Scientist: The target is a DUF2935 domain-containing protein from Bacillales: MPDAIIDENVFFLKIMADHAKFIGHLLDPSERKLVEQAREFSQEFDTLMFQAIDLSSMRPQSQTHPLLSQFVDENRVSVKSLRDFKKTARDLIEQCRIKSIIHPLLADHVFREAERFLFILDMFDRSLSGMKVNKKEILF

The starting nanobody, numbered sequentially along its chain, is: DVQLQESGGGLVQAGGSLRLSCAASGSTDDINSRGWWRQAPGKEREFVARIFRGGGTTLADSVKGRFTISIDSAENTLALQMNRLKPEDTAVYYCFAYKGRFYWGQGTQVTVSS

A model of the two together, with the target as the first chain:
């Protein structure tokens, strides 16, 4: 179970990093603050993805449950802020209030993927906090 | 390492205002972003606001139009101006800094009475 949680995190963290890169490259450079935010998000999610890969390589296991729980919490902060950024970008695109070549349907899609990841993180959090397991099995 | 210290919490009536501050010390030169999250009793943690090095901000829907986040780079201080406070804003507010990982403050209590 810990391997499945970490592997799912790596998958979605990569998706979030890629979305931030695409948004940053498809905004007009004159949208300076949005471009800078997208670049910062891309770097942050790349870092989270590499941290998830590092956690995946840490065997075993039972002593790292606090690290995994803290990591899921940090993911949630990052993804909530990215989700809100994506929502703002989507709304501005739909209102024709920023310069970009991002199609409104694409903007909505990448926003919904962040919402999906938040739902998955909530499931991970419940799994980690709701289970009292052998200390050798603390991390799933 | 980054150390964070919150201040400015307290008791305020609904409709009132508070300004939270978070002083950062230690290795602060390369902080990518700073922000606030909160937790009310019996509720999950809630993202509040985040400001990036370049000045871009992201705020949760529940606080847009009422809260403002800012940085005083000379004082290395993050601020959260909270206006038109509601009882739902009652929580412990934690500041955070992201520099390759998250650093967290110890929290300051905000209580909004009706």
């Amino acid at each position: 179970m810990p391997d499945a949680i970490i592997d799912e995190n790596v998958f979605f963290l990569k998706i979030m990093a890629d979305h931030a890169k695409f948004i940053g490259h498809l905004l007009d450079p004159s949208e300076r603050k949005l471009v800078e935010q997208a670049r910062e998000f891309s770097q942050e999610f790349d870092t989270l993805m590499f941290q998830a890969i590092d956690l995946s390589s840490m065997r075993p296991q039972s002593q790292t449950h606090p690290l995994l729980s803290q990591f899921v919490d940090e993911n949630r902060v990052s993804v909530k802020s990215l989700r809100d950024f994506k929502k703002t970008a989507r709304d501005l695109i739909e209102q024709c209030r920023i310069k970009s070549i991002i199609h409104p349907l694409l903007a909505d899609h990448v926003f919904r993927e962040a919402e999906r990841f938040l739902f998955i993180l909530d499931m991970f959090d419940r799994s980690l906090s709701g289970m009292k397991v052998n200390k050798k099995e603390i991390l799933f | 390492d980054v150390q964070l210290q919150e201040s400015g919490g307290g008791l305020v009536q609904a409709g009132g205002s508070l300004r939270l501050s978070c002083a950062a010390s230690g290795s602060t030169d390369d902080i990518n972003s700073r922000g606030w999250w909160r937790q009310a009793p019996g509720k999950e943690r809630e993202f509040v606001a985040r400001i990036f090095r370049g000045g871009g901000t992201t705020l949760a829907d529940s606080v847009k139009g009422r809260f403002t986040i800012s940085i005083d780079s000379a004082e290395n201080t993050l601020a959260l101006q909270m206006n038109r406070l509601k009882p739902e804003d009652t929580a412990v507010y934690y500041c955070f800094a992201y520099k390759g990982r998250f650093y967290w403050g110890q929290g300051t209590q905000v209580t909004v009475s009706s």

Colleague: All structures and effects here come from prediction, and none has been confirmed by experiment.

Scientist: What does the first trial, G100R in CDR3, do?

Colleague: It gives a predicted loss. The glycine's backbone hydrogen bonds to target Q51, and with arginine the binder cannot be placed reliably. The long, charged side chain may be hard to accommodate there.

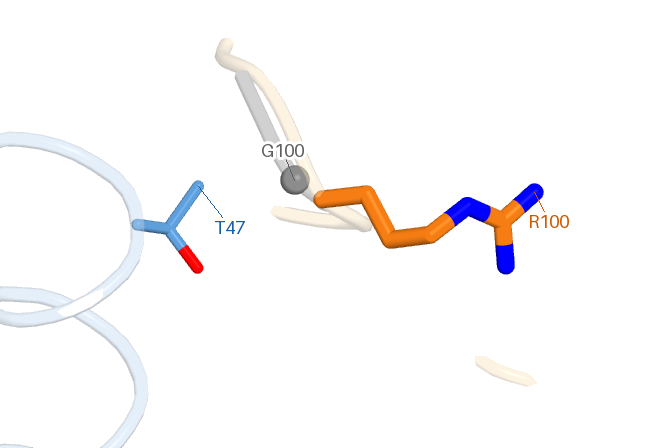
G100R near target T47, with the old side chain gray, the new one orange and target residues blue. Throughout, dashed lines are the polar contacts of just the one model drawn; only those that persist from model to model count as bonds in the text.

Scientist: What about R50W and F52Y together in CDR2?

Colleague: Predicted binding is greatly reduced. R50 forms a salt bridge with target E44 and a hydrogen bond with S81, while F52 rests against target Q37, E40 and F41. The variant has no dependable pose. Tryptophan cannot supply that salt bridge, but tyrosine's added hydroxyl could also contribute.

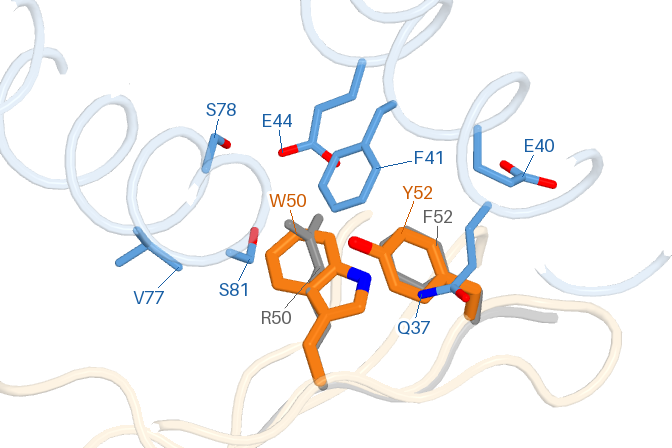
R50W and F52Y laid onto the earlier pose, near target Q37, E40, F41, E44 and S81.

Scientist: And G56D, in the same loop?

Colleague: That is a large predicted loss. G56 only grazes target Q37, and the aspartate variant's placement is uncertain. The loop may need glycine's flexibility or small size.

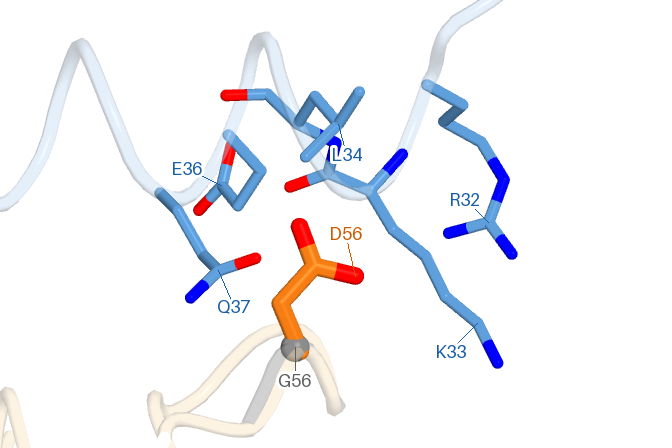
G56D laid onto the earlier pose, near target K33, E36 and Q37.

Scientist: How does Y98H in CDR3 fare?

Colleague: It is computed to be unfavorable. The tyrosine lies against target E44, whereas histidine leaves the binding mode unresolved. Its smaller ring probably covers that surface less well.

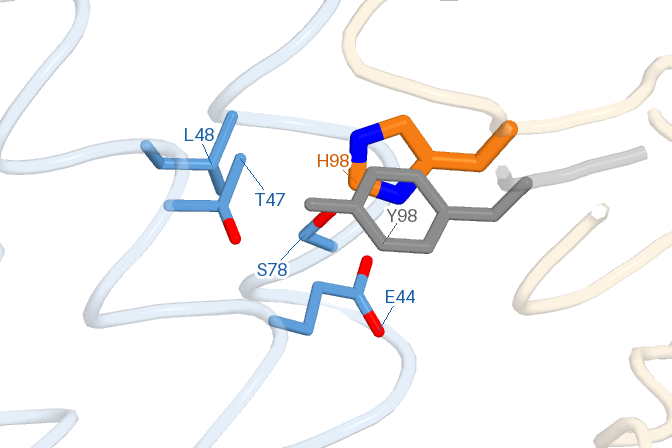
Y98H beside target E44, T47, L48 and S78.

Scientist: Back in CDR2, what comes of T57K?

Colleague: A large predicted loss. T57 hydrogen bonds to target Q37 through its backbone, which lysine could in principle also do, yet no convincing pose emerges. Lysine's length or charge may be the difficulty.

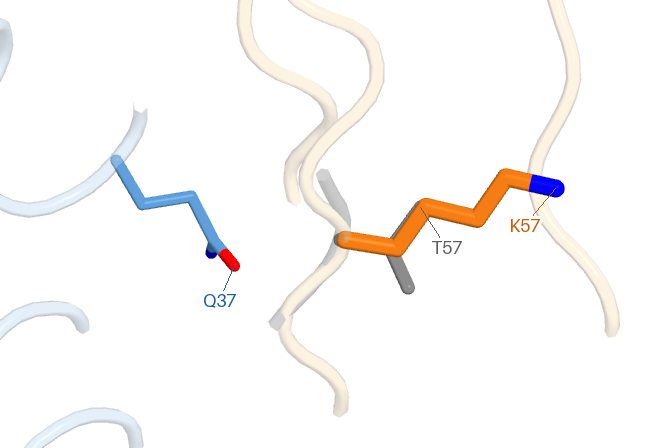
T57K laid onto the earlier pose, beside target Q37.

Scientist: And its neighbor, with T58V?

Colleague: Predicted binding is improved, so this becomes the baseline. Threonine hydrogen bonds to target Q37 and touches S81 and D84. Valine gives up that bond and nestles against target F41, D84 and F85. Swapping a hydroxyl for a methyl plausibly suits the two phenylalanines. Meanwhile, binder D61 loses both a salt bridge with target R83 and a repulsive approach to D84.

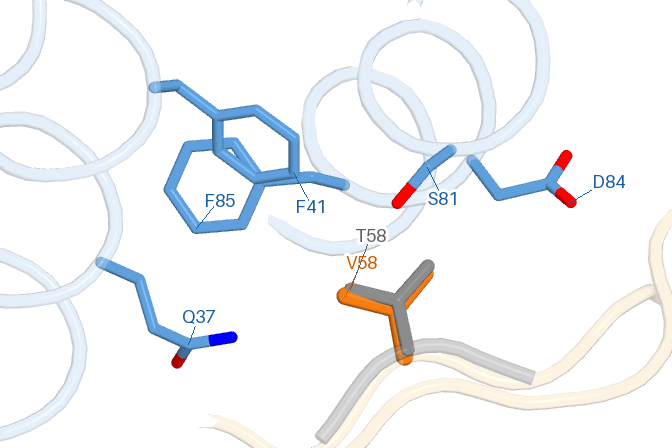
T58V among target Q37, F41, S81, D84 and F85.

Scientist: Keeping V58, what happens with R53K in CDR2 plus G100N in CDR3?

Colleague: The pair yields a predicted gain, and both edits join the baseline. R53's salt bridge with target E40 disappears, and lysine merely brushes E36. Position 100 skims target T47 and Q51 both before and after. These contacts do not explain the gain, and neither edit can be credited alone.

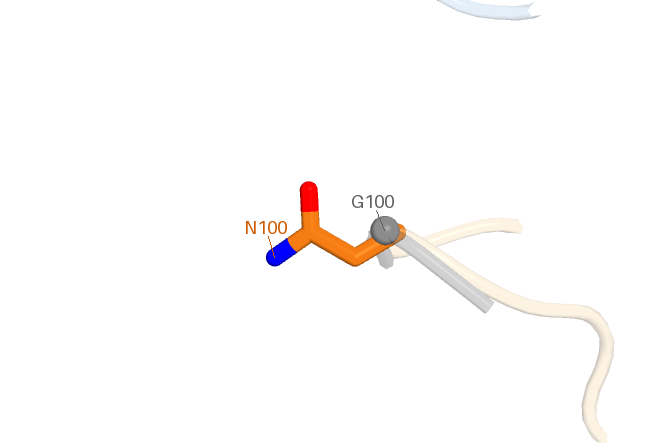
G100N, with no target residue close enough to be drawn.

Scientist: What about V58K combined with F102D in CDR3?

Colleague: They are computed to be strongly unfavorable, and the binder docks differently. Position 58 leaves target D84 and F85 for S78, S81 and a salt bridge with target E44. Position 102 gives up target E74 and V77 and only just reaches Q51. Charging two hydrophobic contact residues probably costs more than the new bridge returns, though their shares are unknown.

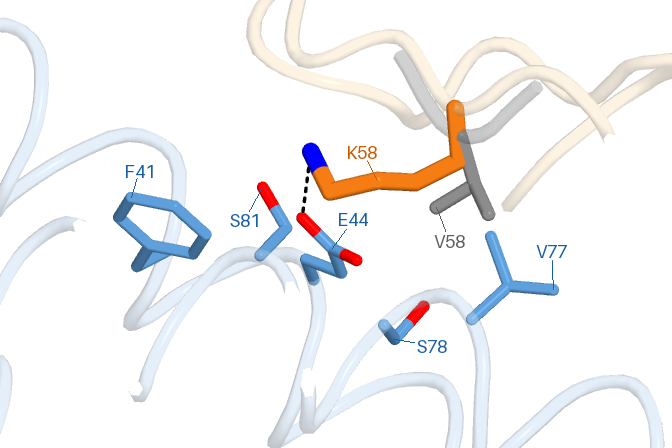
V58K with the old binder laid onto the new pose, near target F41, E44, S78 and S81.

Scientist: Does N32D in CDR1 change anything?

Colleague: Predicted binding is sharply reduced. Asparagine hydrogen bonds to target E40, and the aspartate variant finds no reliable position. The likely cause is replacing a hydrogen bond donor with a negative charge facing a glutamate.

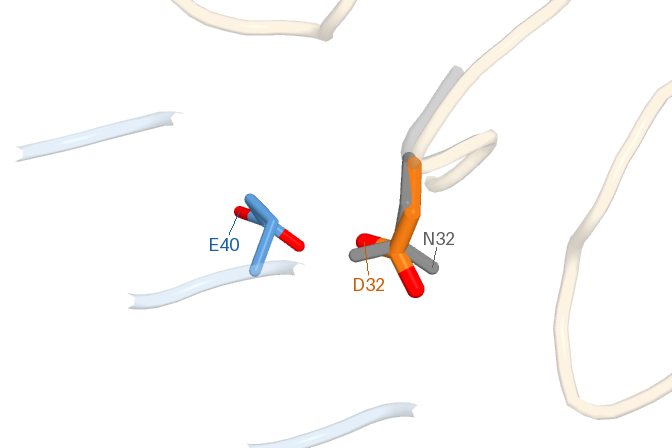
N32D laid onto the earlier pose, beside target E40.

Scientist: How about F102L on its own?

Colleague: It brings a large predicted loss. Phenylalanine sits against target E74 and V77, while leucine leaves the docking in doubt. Being hydrophobic is apparently not enough, and a flat ring may matter.

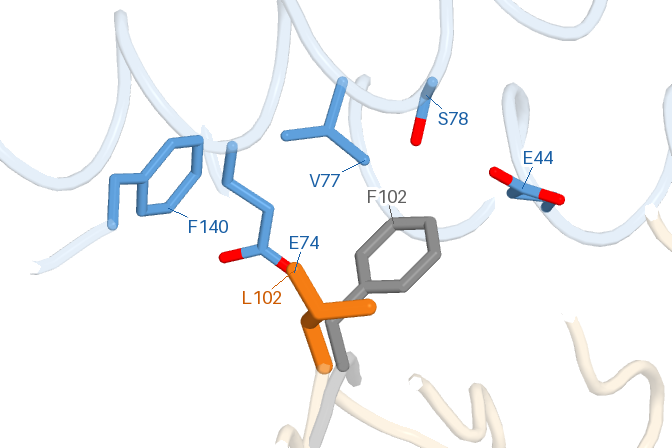
F102L laid onto the earlier pose, near target E74, V77 and S78.

Scientist: What is the effect of F52H in CDR2?

Colleague: It is computed to be very unfavorable. The phenyl ring covers target Q37, E40 and F41, and with histidine there is no trustworthy pose. Both replacements tried here add polarity, so this patch may prefer a nonpolar ring, although only histidine is tested alone.

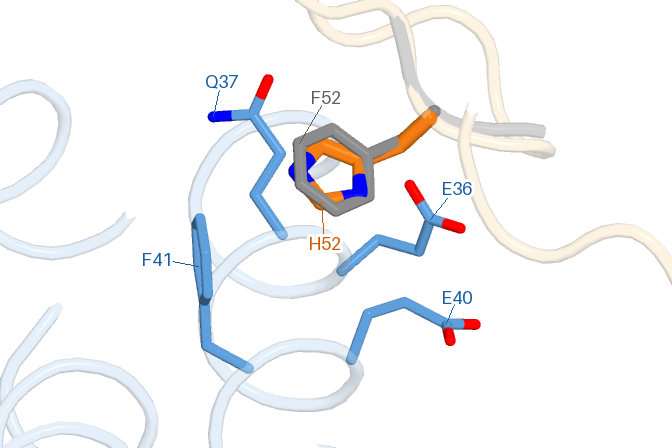
F52H laid onto the earlier pose, near target Q37, E40 and F41.

Scientist: And G56T?

Colleague: A predicted loss. Glycine lightly touches target K33 and Q37, whereas threonine presses against Q37 and hydrogen bonds to it. But the pose shifts. Binder W37 moves from target V77 to D73, binder F47 picks up V77, and binder V58 picks up S81. Hydrogen bonds vanish between binder N32 and target E40, and between binder R45's backbone and target K80. As with aspartate, adding a side chain here seems to upset the wider fit.

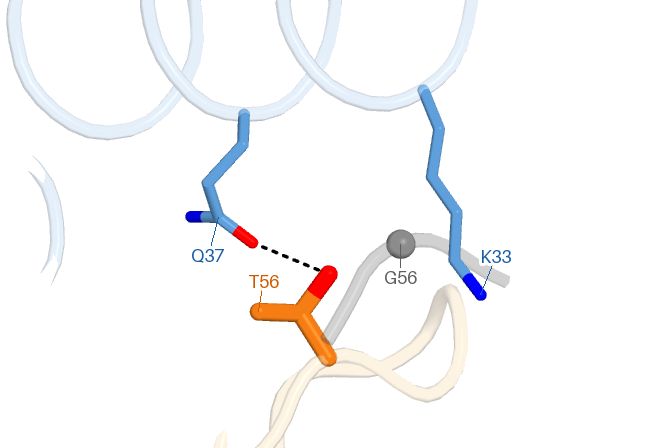
G56T beside target K33 and Q37.

Scientist: What do R50Q in CDR2 and R101E in CDR3 do together?

Colleague: Predicted binding is much reduced, with no well-defined pose. R50 engages target E44 and S81, while R101 has no consistent partner. Glutamine cannot keep the salt bridge, and glutamate adds negative charge toward an acidic surface. Either could be responsible.

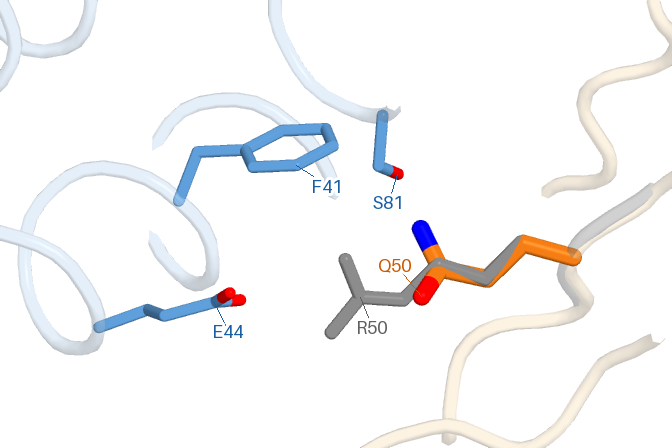
R50Q laid onto the earlier pose, near target F41, E44 and S81.

Scientist: What does Y98N give?

Colleague: A large predicted loss. The ring that leans on target E44 is gone, and the binder's placement becomes uncertain. Together with the histidine result, this suggests the site wants a large aromatic side chain.

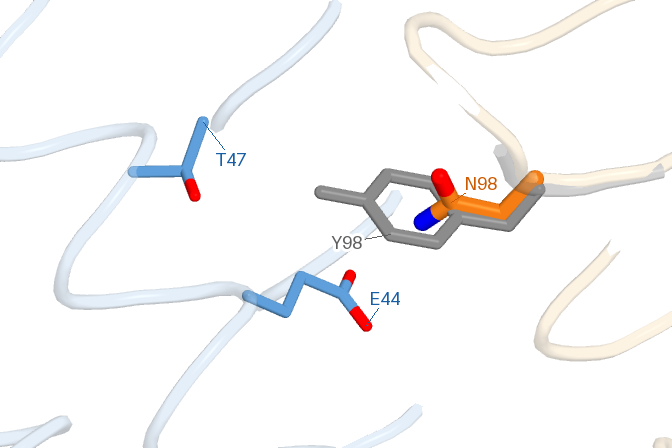
Y98N laid onto the earlier pose, near target E44 and T47.

Scientist: And T57N?

Colleague: Predicted binding is essentially unchanged, so the baseline keeps threonine. Asparagine preserves the backbone hydrogen bond to target Q37. Unlike lysine, another small, neutral side chain seems to be tolerated.

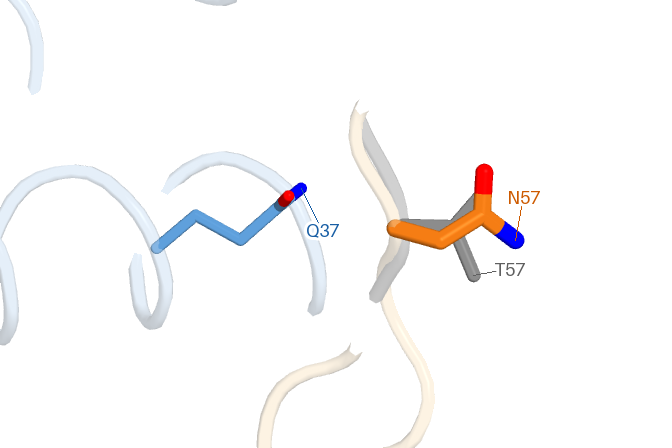
T57N beside target Q37.

Scientist: How does F102H turn out?

Colleague: It is computed to be favorable and enters the baseline. Histidine keeps phenylalanine's contacts with target E74 and V77, reaches S78, and hydrogen bonds to E74 through both backbone and side chain. It probably benefits from combining a flat ring with a donor, which neither leucine nor aspartate offers. Elsewhere, binder Y94 and W104 now meet target F140, although binder R45 comes near the similarly charged target R76.

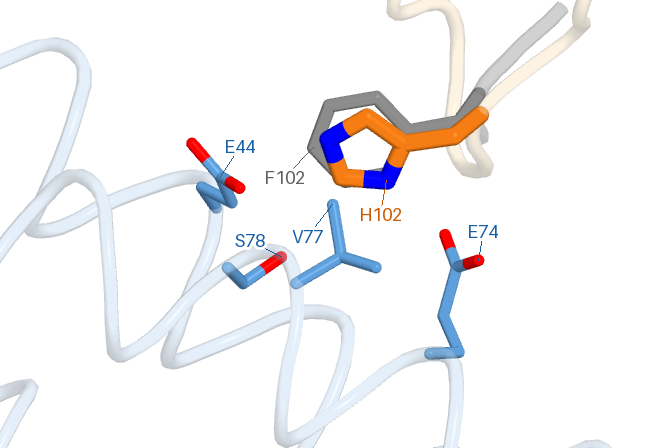
F102H among target E44, E74, V77 and S78.

Scientist: Which design is best overall?

Colleague: The one carrying R53K, T58V, G100N and F102H. It shows a large predicted gain over the start, and its interface is modelled with confidence: DVQLQESGGGLVQAGGSLRLSCAASGSTDDINSRGWWRQAPGKEREFVARIFKGGGTVLADSVKGRFTISIDSAENTLALQMNRLKPEDTAVYYCFAYKNRHYWGQGTQVTVSS

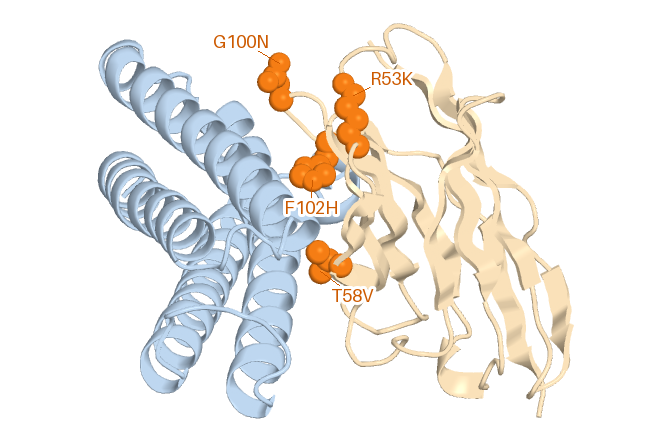
The whole final complex, with the target pale blue, the binder pale orange and side chains that differ from the start as orange spheres.

Scientist: So what does this target want from a binder?

Colleague: The predictions favor positive charge or hydrogen bond donors facing its glutamates: binder N32 at target E40, R50 at E44 and H102 at E74. The case for R50 is less direct, since it is only ever changed in pairs. They also favor a close hydrophobic fit, with binder F52 at target F41, V58 at F41 and F85, and the large ring of Y98 along target E44. Position 56 does best as glycine, and 57 as a small, neutral residue whose backbone reaches target Q37. K53 and N100 are supported only together.

In the framework, binder W37 and W104 cover target V77, while R45 and D61 form salt bridges with target D73 and K87, respectively, though no trial edits these residues.

The predictions argue against an acid at binder position 32, long basic side chains at 57 or 100, smaller residues at 52 or 98, and losing the ring at 102. A new hydrogen bond or salt bridge also appears to be a poor trade when the rest of the binder moves out of place.